A phenylalanine on a helix of the target, an acetyltransferase from Bacillota, lay among side chains from all three binding loops (CDRs) of the starting nanobody. Every structure and binding outcome described here was computed, and none was measured.

Target sequence: MDKGVDMEQYIFELAQYGDIKDILSLIKLRIKWMDEKGIEQWNKTDYLNCYPSEYFQNCIFKKELYVLKVKENKTIVGAVALHTYDSRWKDKDSSYYVHNLVTSVNACCAGIVLINNCELVAKNNNKRYLRLDCQASNIKLNRYYERLGFGYVGIIKDGLYVGNKREKII

Starting nanobody: EVQLVESGGGLVQPGGSLTLSCAASGFTFSLHEVAWYRQAPGKKRELVAGVYKDGRAEYMDSVKGRFTISRDNAKNSVYLQMNSLRAEDTAVYYCAALAVGPYSPNYWGQGTLVTVSS

Structure prediction before any mutation:
């Protein structure tokens, strides 16, 4: 167990439809944070138009959207989508595709707790890989995923976005 | 060439029933979860009911027990049986084939109007 992570303070569970407002709020706050820090990612794209409320409704119906809540007061401090299909990955290997990972700017270690739980879900469903992509120019984020065992396997170009494809063997 | 065509909307009295149908073409229907949405005047479009690839169904609380969704993959069709209709069920109803992933489109029909009125 990682000493820097207290898994007992958080609950990881499937999102409910009533959670969507809070999830959108996390995304909006993270976009604002990126503007304040001079980061050029979600804040320089049409992110919220690409991921409107209906996208999250569909994810919830398909049981592909999860939330991280503070155990004590049930406050949502993180969210992540685990899709079973991503057209930008061409093989047919049994995988989950991590999308829309967001945490509260104030939630200690929520990102690693989300990733660890995604790995558990993948293992429990007999997936070979957990897969994601992240901004290629974000050196810190790429090192972070490398340390977590997500190896580089290629590049994505999508408009202004240039991302590194990464996968972890489950 | 992707098409979803709704039918079966109309005017009905409170307590009445309607069956909505949606016929799909131009894509592999069996690969999609399918759902009905509705949009009342001045409101955002909301999920009503959905049906998984294997035929299992889920319902929003506002319609549970009154509406039944089903699909027929052989006919590329989805149905919404609406019973015990109420004034608040008045809306344009849309059939949707849900995106298979984050970079695939949802496919939407044109909508069919259901009016529940005395």
């Amino acid at each position: 167990m990682d000493k820097g992570v207290d898994m007992e303070q958080y609950i990881f569970e499937l999102a409910q439809y009533g959670d969507i407002k809070d999830i959108l709020s996390l995304i909006k706050l993270r976009i604002k944070w990126m503007d304040e820090k001079g980061i050029e990612q979600w804040n320089k794209t049409d992110y919220l138009n690409c991921y409107p409320s209906e996208y999250f409704q569909n994810c919830i119906f398909k049981k592909e959207l999860y939330v991280l809540k503070v155990k004590e007061n049930k406050t949502i401090v993180g969210a992540v989508a685990l899709h079973t299909y991503d057209s930008r990955w061409k093989d047919k290997d049994s995988s989950y595709y991590v999308h829309n990972l967001v945490t509260s700017v104030n939630a200690c270690c929520a990102g690693i707790v989300l990733i660890n739980n995604c790995e558990l879900v993948a293992k429990n469903n007999n997936k070979r890989y957990l897969r994601l992509d992240c901004q290629a120019s974000n050196i810190k984020l790429n090192r972070y995923y490398e340390r977590l065992g997500f190896g580089y396997v290629g590049i994505i170009k999508d408009g202004l976005y240039v991302g590194n494809k990464r996968e972890k063997i489950i | 060439e992707v098409q979803l065509v709704e039918s079966g909307g109309g005017l009905v009295q409170p307590g009445g029933s309607l069956t909505l149908s949606c016929a799909a073409s131009g894509f592999t229907f069996s690969l999609h979860e399918v759902a009905w949405y509705r949009q009342a005047p001045g409101k955002k479009r909301e999920l009503v009911a959905g049906v998984y690839k294997d035929g299992r169904a889920e319902y929003m609380d506002s319609v549970k027990g009154r509406f039944t969704i089903s699909r027929d993959n052989a006919k590329n069709s989805v149905y919404l049986q609406m019973n015990s209709l109420r004034a608040e069920d008045t809306a344009v109803y849309y059939c949707a084939a849900l995106a298979v992933g984050p970079y695939s489109p949802n496919y939407w029909g044109q909508g069919t109007l259901v009016t529940v009125s005395s």

Numbering runs sequentially along each chain, without an antibody scheme. The phenylalanine, target Phe61, met binder Glu33, Tyr52, Glu58 and Leu98. The nanobody framework contacted target Tyr17, Glu54 and Asn58, while CDR3 reached across to target Tyr85, Asp86, Arg88 and His99. Each variant was built on the incumbent, the best design so far, and compared with it.

The Val100→Lys and Tyr103→Pro changes were predicted to compromise affinity severely. In CDR3, Val100 had rested against target Tyr85, while Tyr103 lay against target Asp86, Arg88 and His99 and hydrogen-bonded to the arginine. The variant could not be placed reliably, perhaps because proline removed those ring contacts and constrained the loop.

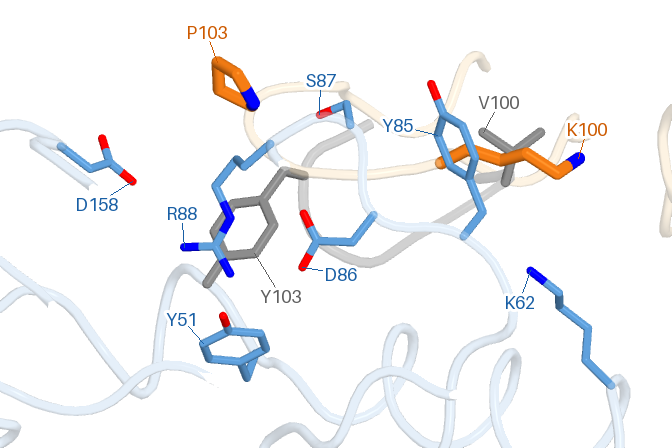
Val100→Lys and Tyr103→Pro overlaid on the earlier pose, with old side chains gray, new ones orange, and target residues including Tyr85 and Arg88 blue. Only one of the repeated predictions is pictured each time, with dashes for its possible hydrogen bonds; the discussion ignores those that don't recur across predictions.

With Leu98→Arg and Ala99→Val, modelled binding was far looser than the incumbent's. Leu98 of CDR3 had touched target Asn58 and Phe61, and Ala99 had made a backbone hydrogen bond to target Lys62. No dependable complex emerged, but arginine seemed a poor match for a greasy contact beside a lysine.

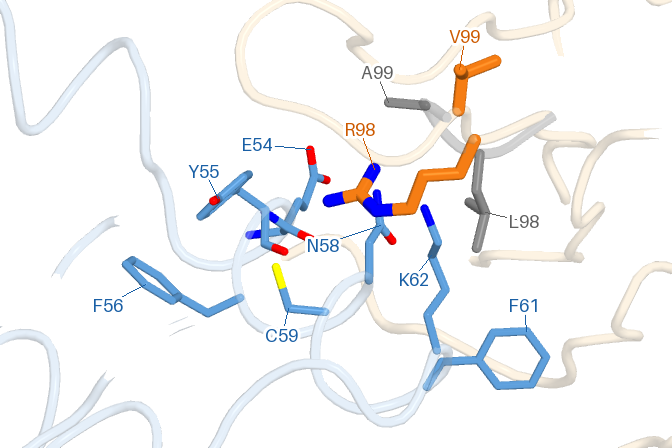
Leu98→Arg and Ala99→Val on the earlier pose, with target Asn58, Phe61 and Lys62.

The takeaway for Tyr52→Arg with Val100→Tyr was that predicted binding deteriorated sharply. Tyr52 in CDR2 had both leaned on target Phe61 and hydrogen-bonded to its backbone. The new arrangement was uncertain, and either losing that ring or adding bulk beside target Tyr85 could have been responsible.

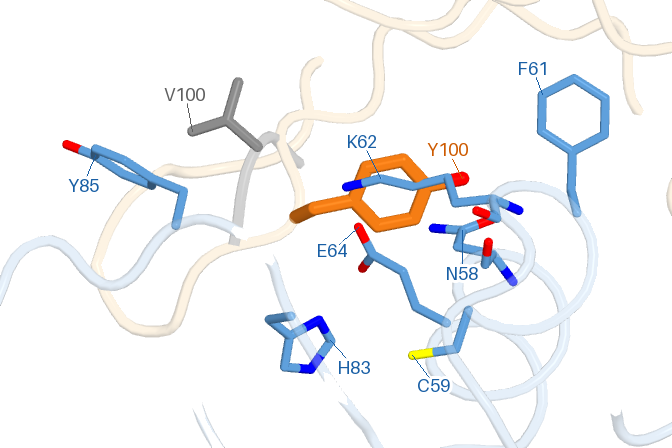
Val100→Tyr on the earlier pose, with target Phe61, Lys62 and Tyr85.

The Val100→Leu variant was expected to gain a great deal of affinity, and became the incumbent. Leucine kept the contact with target Tyr85 and added a backbone hydrogen bond to target Lys62, although binder Asn106 lost its bond to target Asn58. Leucine branches farther from the backbone than valine, which may have let the loop settle more comfortably.

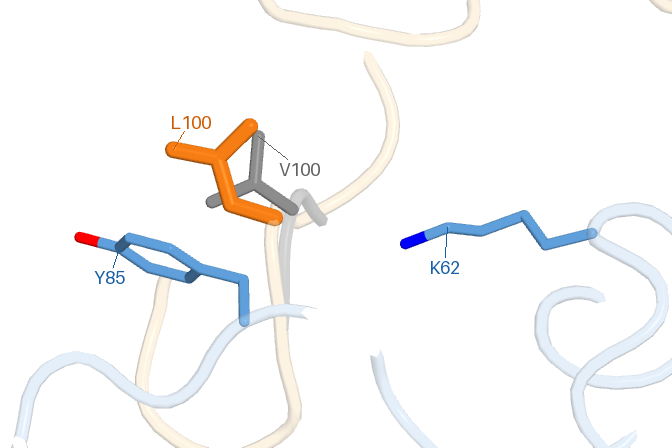
Val100→Leu with target Lys62 and Tyr85.

The Pro102→Asn and Tyr103→Thr changes greatly reduced computed affinity. In the incumbent, Pro102 nestled against target Tyr55, His83 and His99, and Tyr103 against Arg88 and His99. The variant had no trustworthy placement, suggesting that small polar side chains could not stand in for these two CDR3 rings.

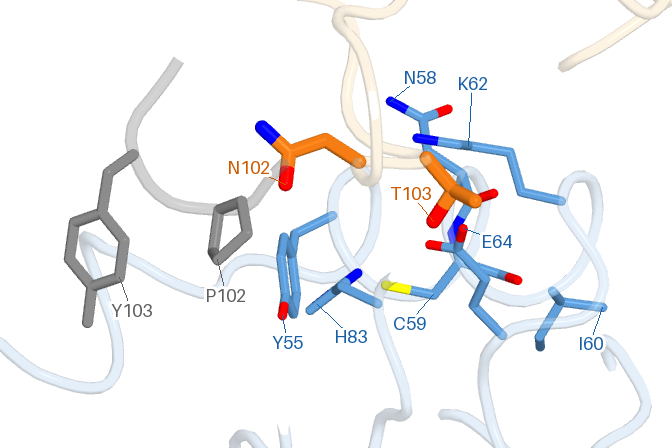
Pro102→Asn and Tyr103→Thr on the earlier pose, with target Tyr55 and His83.

Combining Val51→Tyr with Tyr103→Phe gave a binder predicted to be much looser, with no clear docking position. Val51 in CDR2 had only grazed target Phe61, and tyrosine may have been too bulky there. Phenylalanine at 103 kept a ring but removed the hydroxyl near target Arg88. The two effects could not be separated.

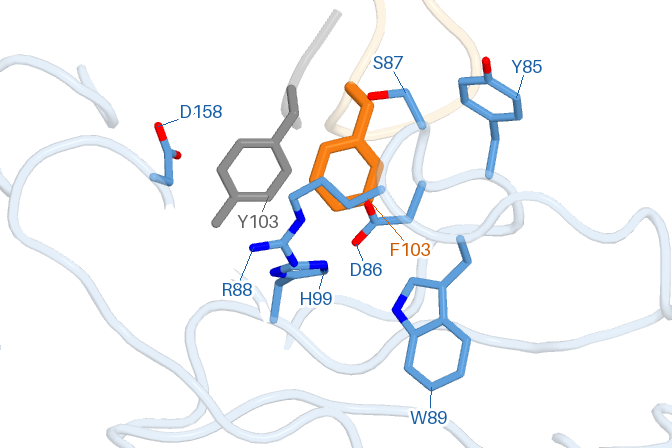
Tyr103→Phe on the earlier pose, with target Asp86, Arg88 and His99.

For Gly50→Ala with Leu100→His, modelled binding deteriorated badly. Gly50 in CDR2 had sat at the edge of target Phe61, while Leu100 engaged target Lys62 and Tyr85. Without a reliable structure, crowding by the added methyl group and a poor fit for the more polar histidine both remained plausible.

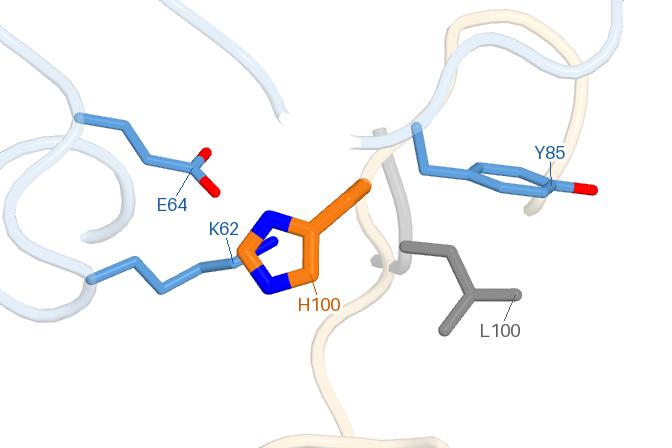
Leu100→His on the earlier pose, with target Lys62, Glu64 and Tyr85.

The Tyr103→Arg variant was expected to lose affinity. Arginine formed a salt bridge with target Asp158, and binder Asn106 regained its bond to target Asn58. However, the ring's packing against target Arg88 and His99 was gone, and a positive charge now sat near Arg88. Those costs apparently outweighed the new ion pair.

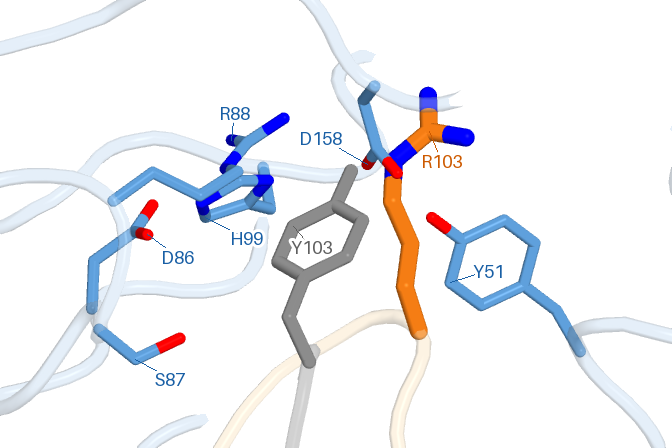
Tyr103→Arg with target Arg88, His99 and Asp158.

The Tyr52→Phe and Ser104→Tyr changes cut predicted affinity steeply and left the binding geometry unresolved. Position 52 lost the hydroxyl suited to bonding with the backbone of target Phe61. In CDR3, a large ring replaced a serine that had merely brushed target Tyr85 and Ser87. Either might have done the damage.

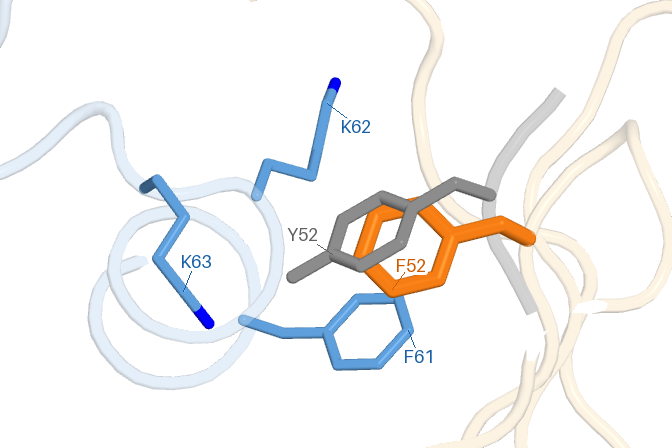
Tyr52→Phe with target Phe61, Lys62 and Lys63.

With Gly101→Asp, the binder was modelled as far looser than the incumbent. This CDR3 glycine had scarcely met target Lys62 and Tyr85, whereas aspartate pressed against target Tyr85 and Asp86 and hydrogen-bonded to Ser87. Repulsion from Asp86, or the loss of glycine's backbone freedom, probably cost more than the added contacts were worth.

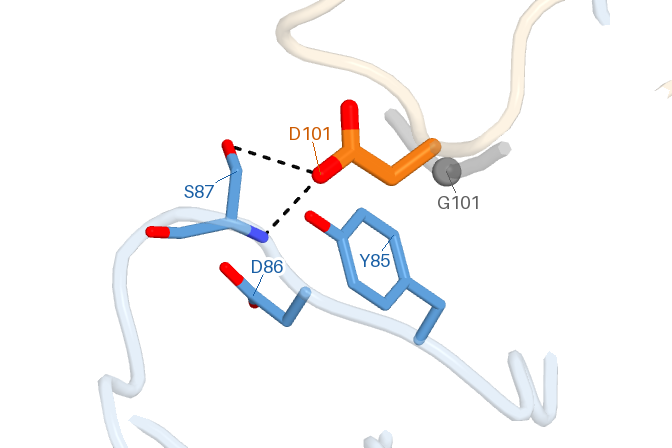
Gly101→Asp with target Tyr85, Asp86 and Ser87.

The upshot of Val34→Met with Ser104→Asp was that predicted binding improved, and both were carried forward. Position 34 in CDR1 had no consistent target contact before or after. Asp104 settled against target Tyr85, which serine had only skimmed. That closer fit may have helped, though methionine could also have acted within the nanobody.

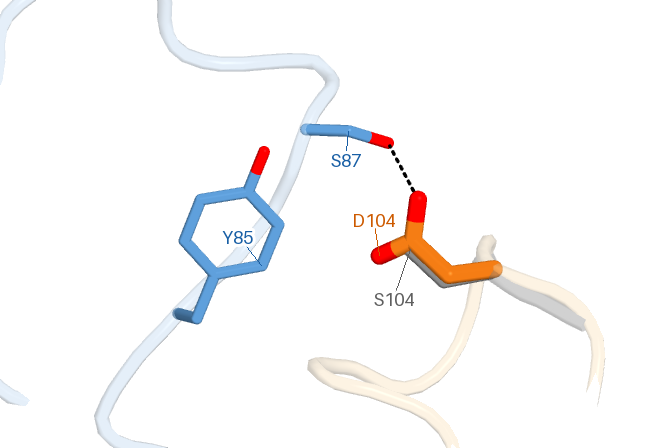
Ser104→Asp with target Tyr85 and Ser87.

The variant carrying Leu31→Asp and Tyr103→Trp was expected to gain affinity, and became the incumbent. Position 31 in CDR1 made no lasting target contact in either form. Tyr103 had contacted target Asp86, Arg88 and His99, with a hydrogen bond to Arg88. Tryptophan bonded to Asp86 instead and spread across target Arg88, His99, Ile156, Asp158 and Tyr161, while binder Asn106 recovered its bond to target Asn58. The broader ring offered a likely explanation, although it was not tested alone.

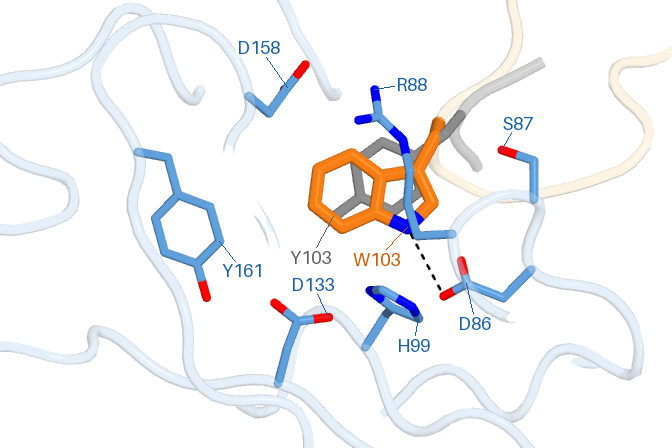
Tyr103→Trp with target Asp86, Arg88, His99, Asp158 and Tyr161.

The Val51→Ala and Tyr52→His changes heavily compromised computed affinity. Position 51 remained marginal to target Phe61, while histidine kept the packing on that residue but lost the bond to its backbone. Farther away, binder Asp104 gained a bond to target Ser87, but Trp103 lost its bond to target Asp86 and its contacts with Ile156 and Tyr161. Altering CDR2 seemed to have shifted how CDR3 sat.

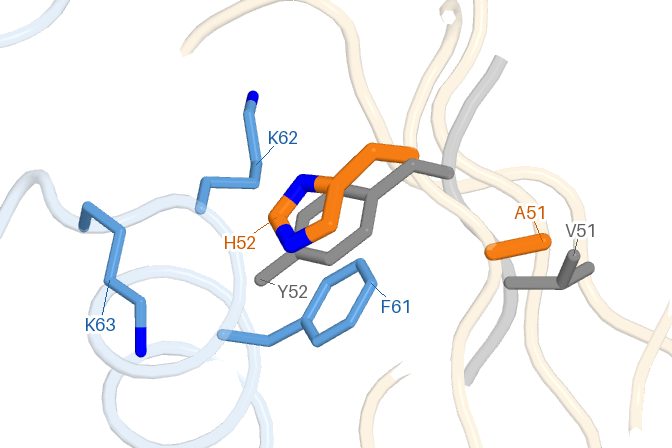
Val51→Ala and Tyr52→His with target Phe61, Lys62 and Lys63.

Pairing Gly50→Tyr with Trp103→Tyr left predicted binding much looser, and no convincing complex formed. Tyrosine offered less surface than the tryptophan that had reached target Ile156 and Tyr161. Yet earlier designs had docked with Tyr103, so crowding at position 50, beside target Phe61, was a reasonable suspect.

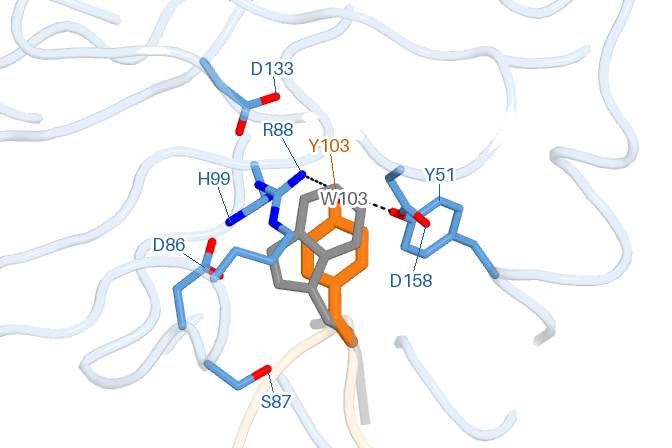
Trp103→Tyr with target Asp86, Arg88, His99 and Asp158.

For Glu33→Pro with Trp103→Tyr, modelled binding fell off sharply. Glu33 in CDR1 had lain against target Phe61 and Lys62, whereas proline hardly reached Phe61. Tyr103 bonded to target Arg88 but lacked tryptophan's contacts with Ile156, Asp158 and Tyr161, and binder Tyr37 lost its bond to target Asn58. New contacts from binder Pro102 to target Tyr55 and binder Asp104 to target Ser87 apparently did not compensate.

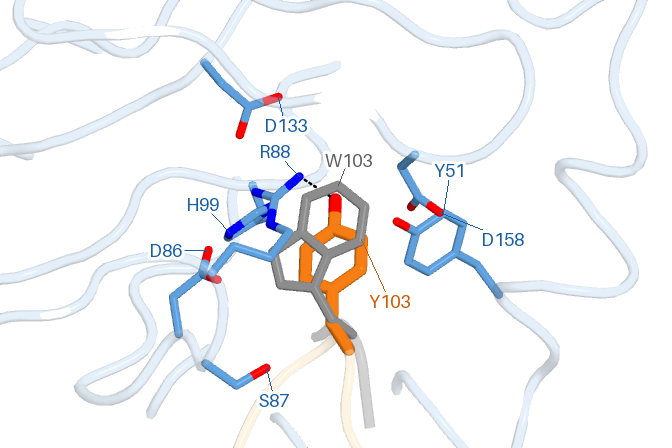
Trp103→Tyr with target Asp86, Ser87, Arg88 and Asp158.

The best design overall combined Leu31→Asp, Val34→Met, Val100→Leu, Tyr103→Trp and Ser104→Asp. It was predicted to bind far better than the start, with a confidently modelled interface.

Final nanobody: EVQLVESGGGLVQPGGSLTLSCAASGFTFSDHEMAWYRQAPGKKRELVAGVYKDGRAEYMDSVKGRFTISRDNAKNSVYLQMNSLRAEDTAVYYCAALALGPWDPNYWGQGTLVTVSS

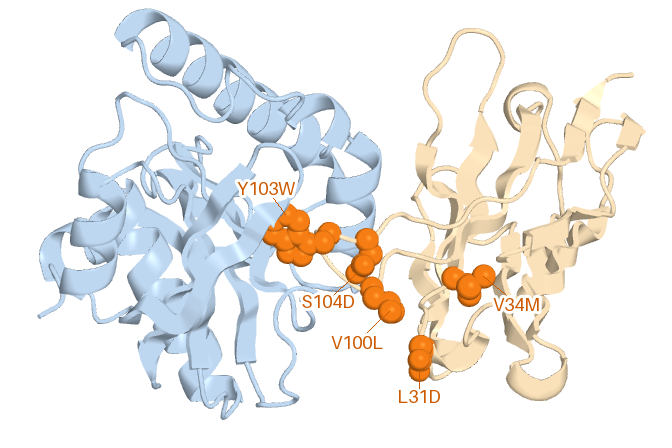
The whole final complex, with the target pale blue, the binder pale orange and side chains that differ from the start as orange spheres.

Against this target, the predictions favored a binder that surrounded target Phe61 with Glu33, Glu58, Leu98 and a hydrogen-bonding Tyr52. Salt bridges joined binder Arg45 to target Glu54 and binder Glu58 to target Lys63, while binder Leu47 and Met60 covered target Tyr17. In CDR3 they favored leucine at 100 against target Tyr85, the clearest single gain, followed by glycine, proline and a broad tryptophan at 103, with aspartate accommodated at 104. They disfavored a negative charge at 101 beside target Asp86 and a positive one at 103 beside target Arg88. On the less certain evidence of paired changes, they also argued against enlarging Gly50, replacing Tyr52 or putting a small side chain at 103.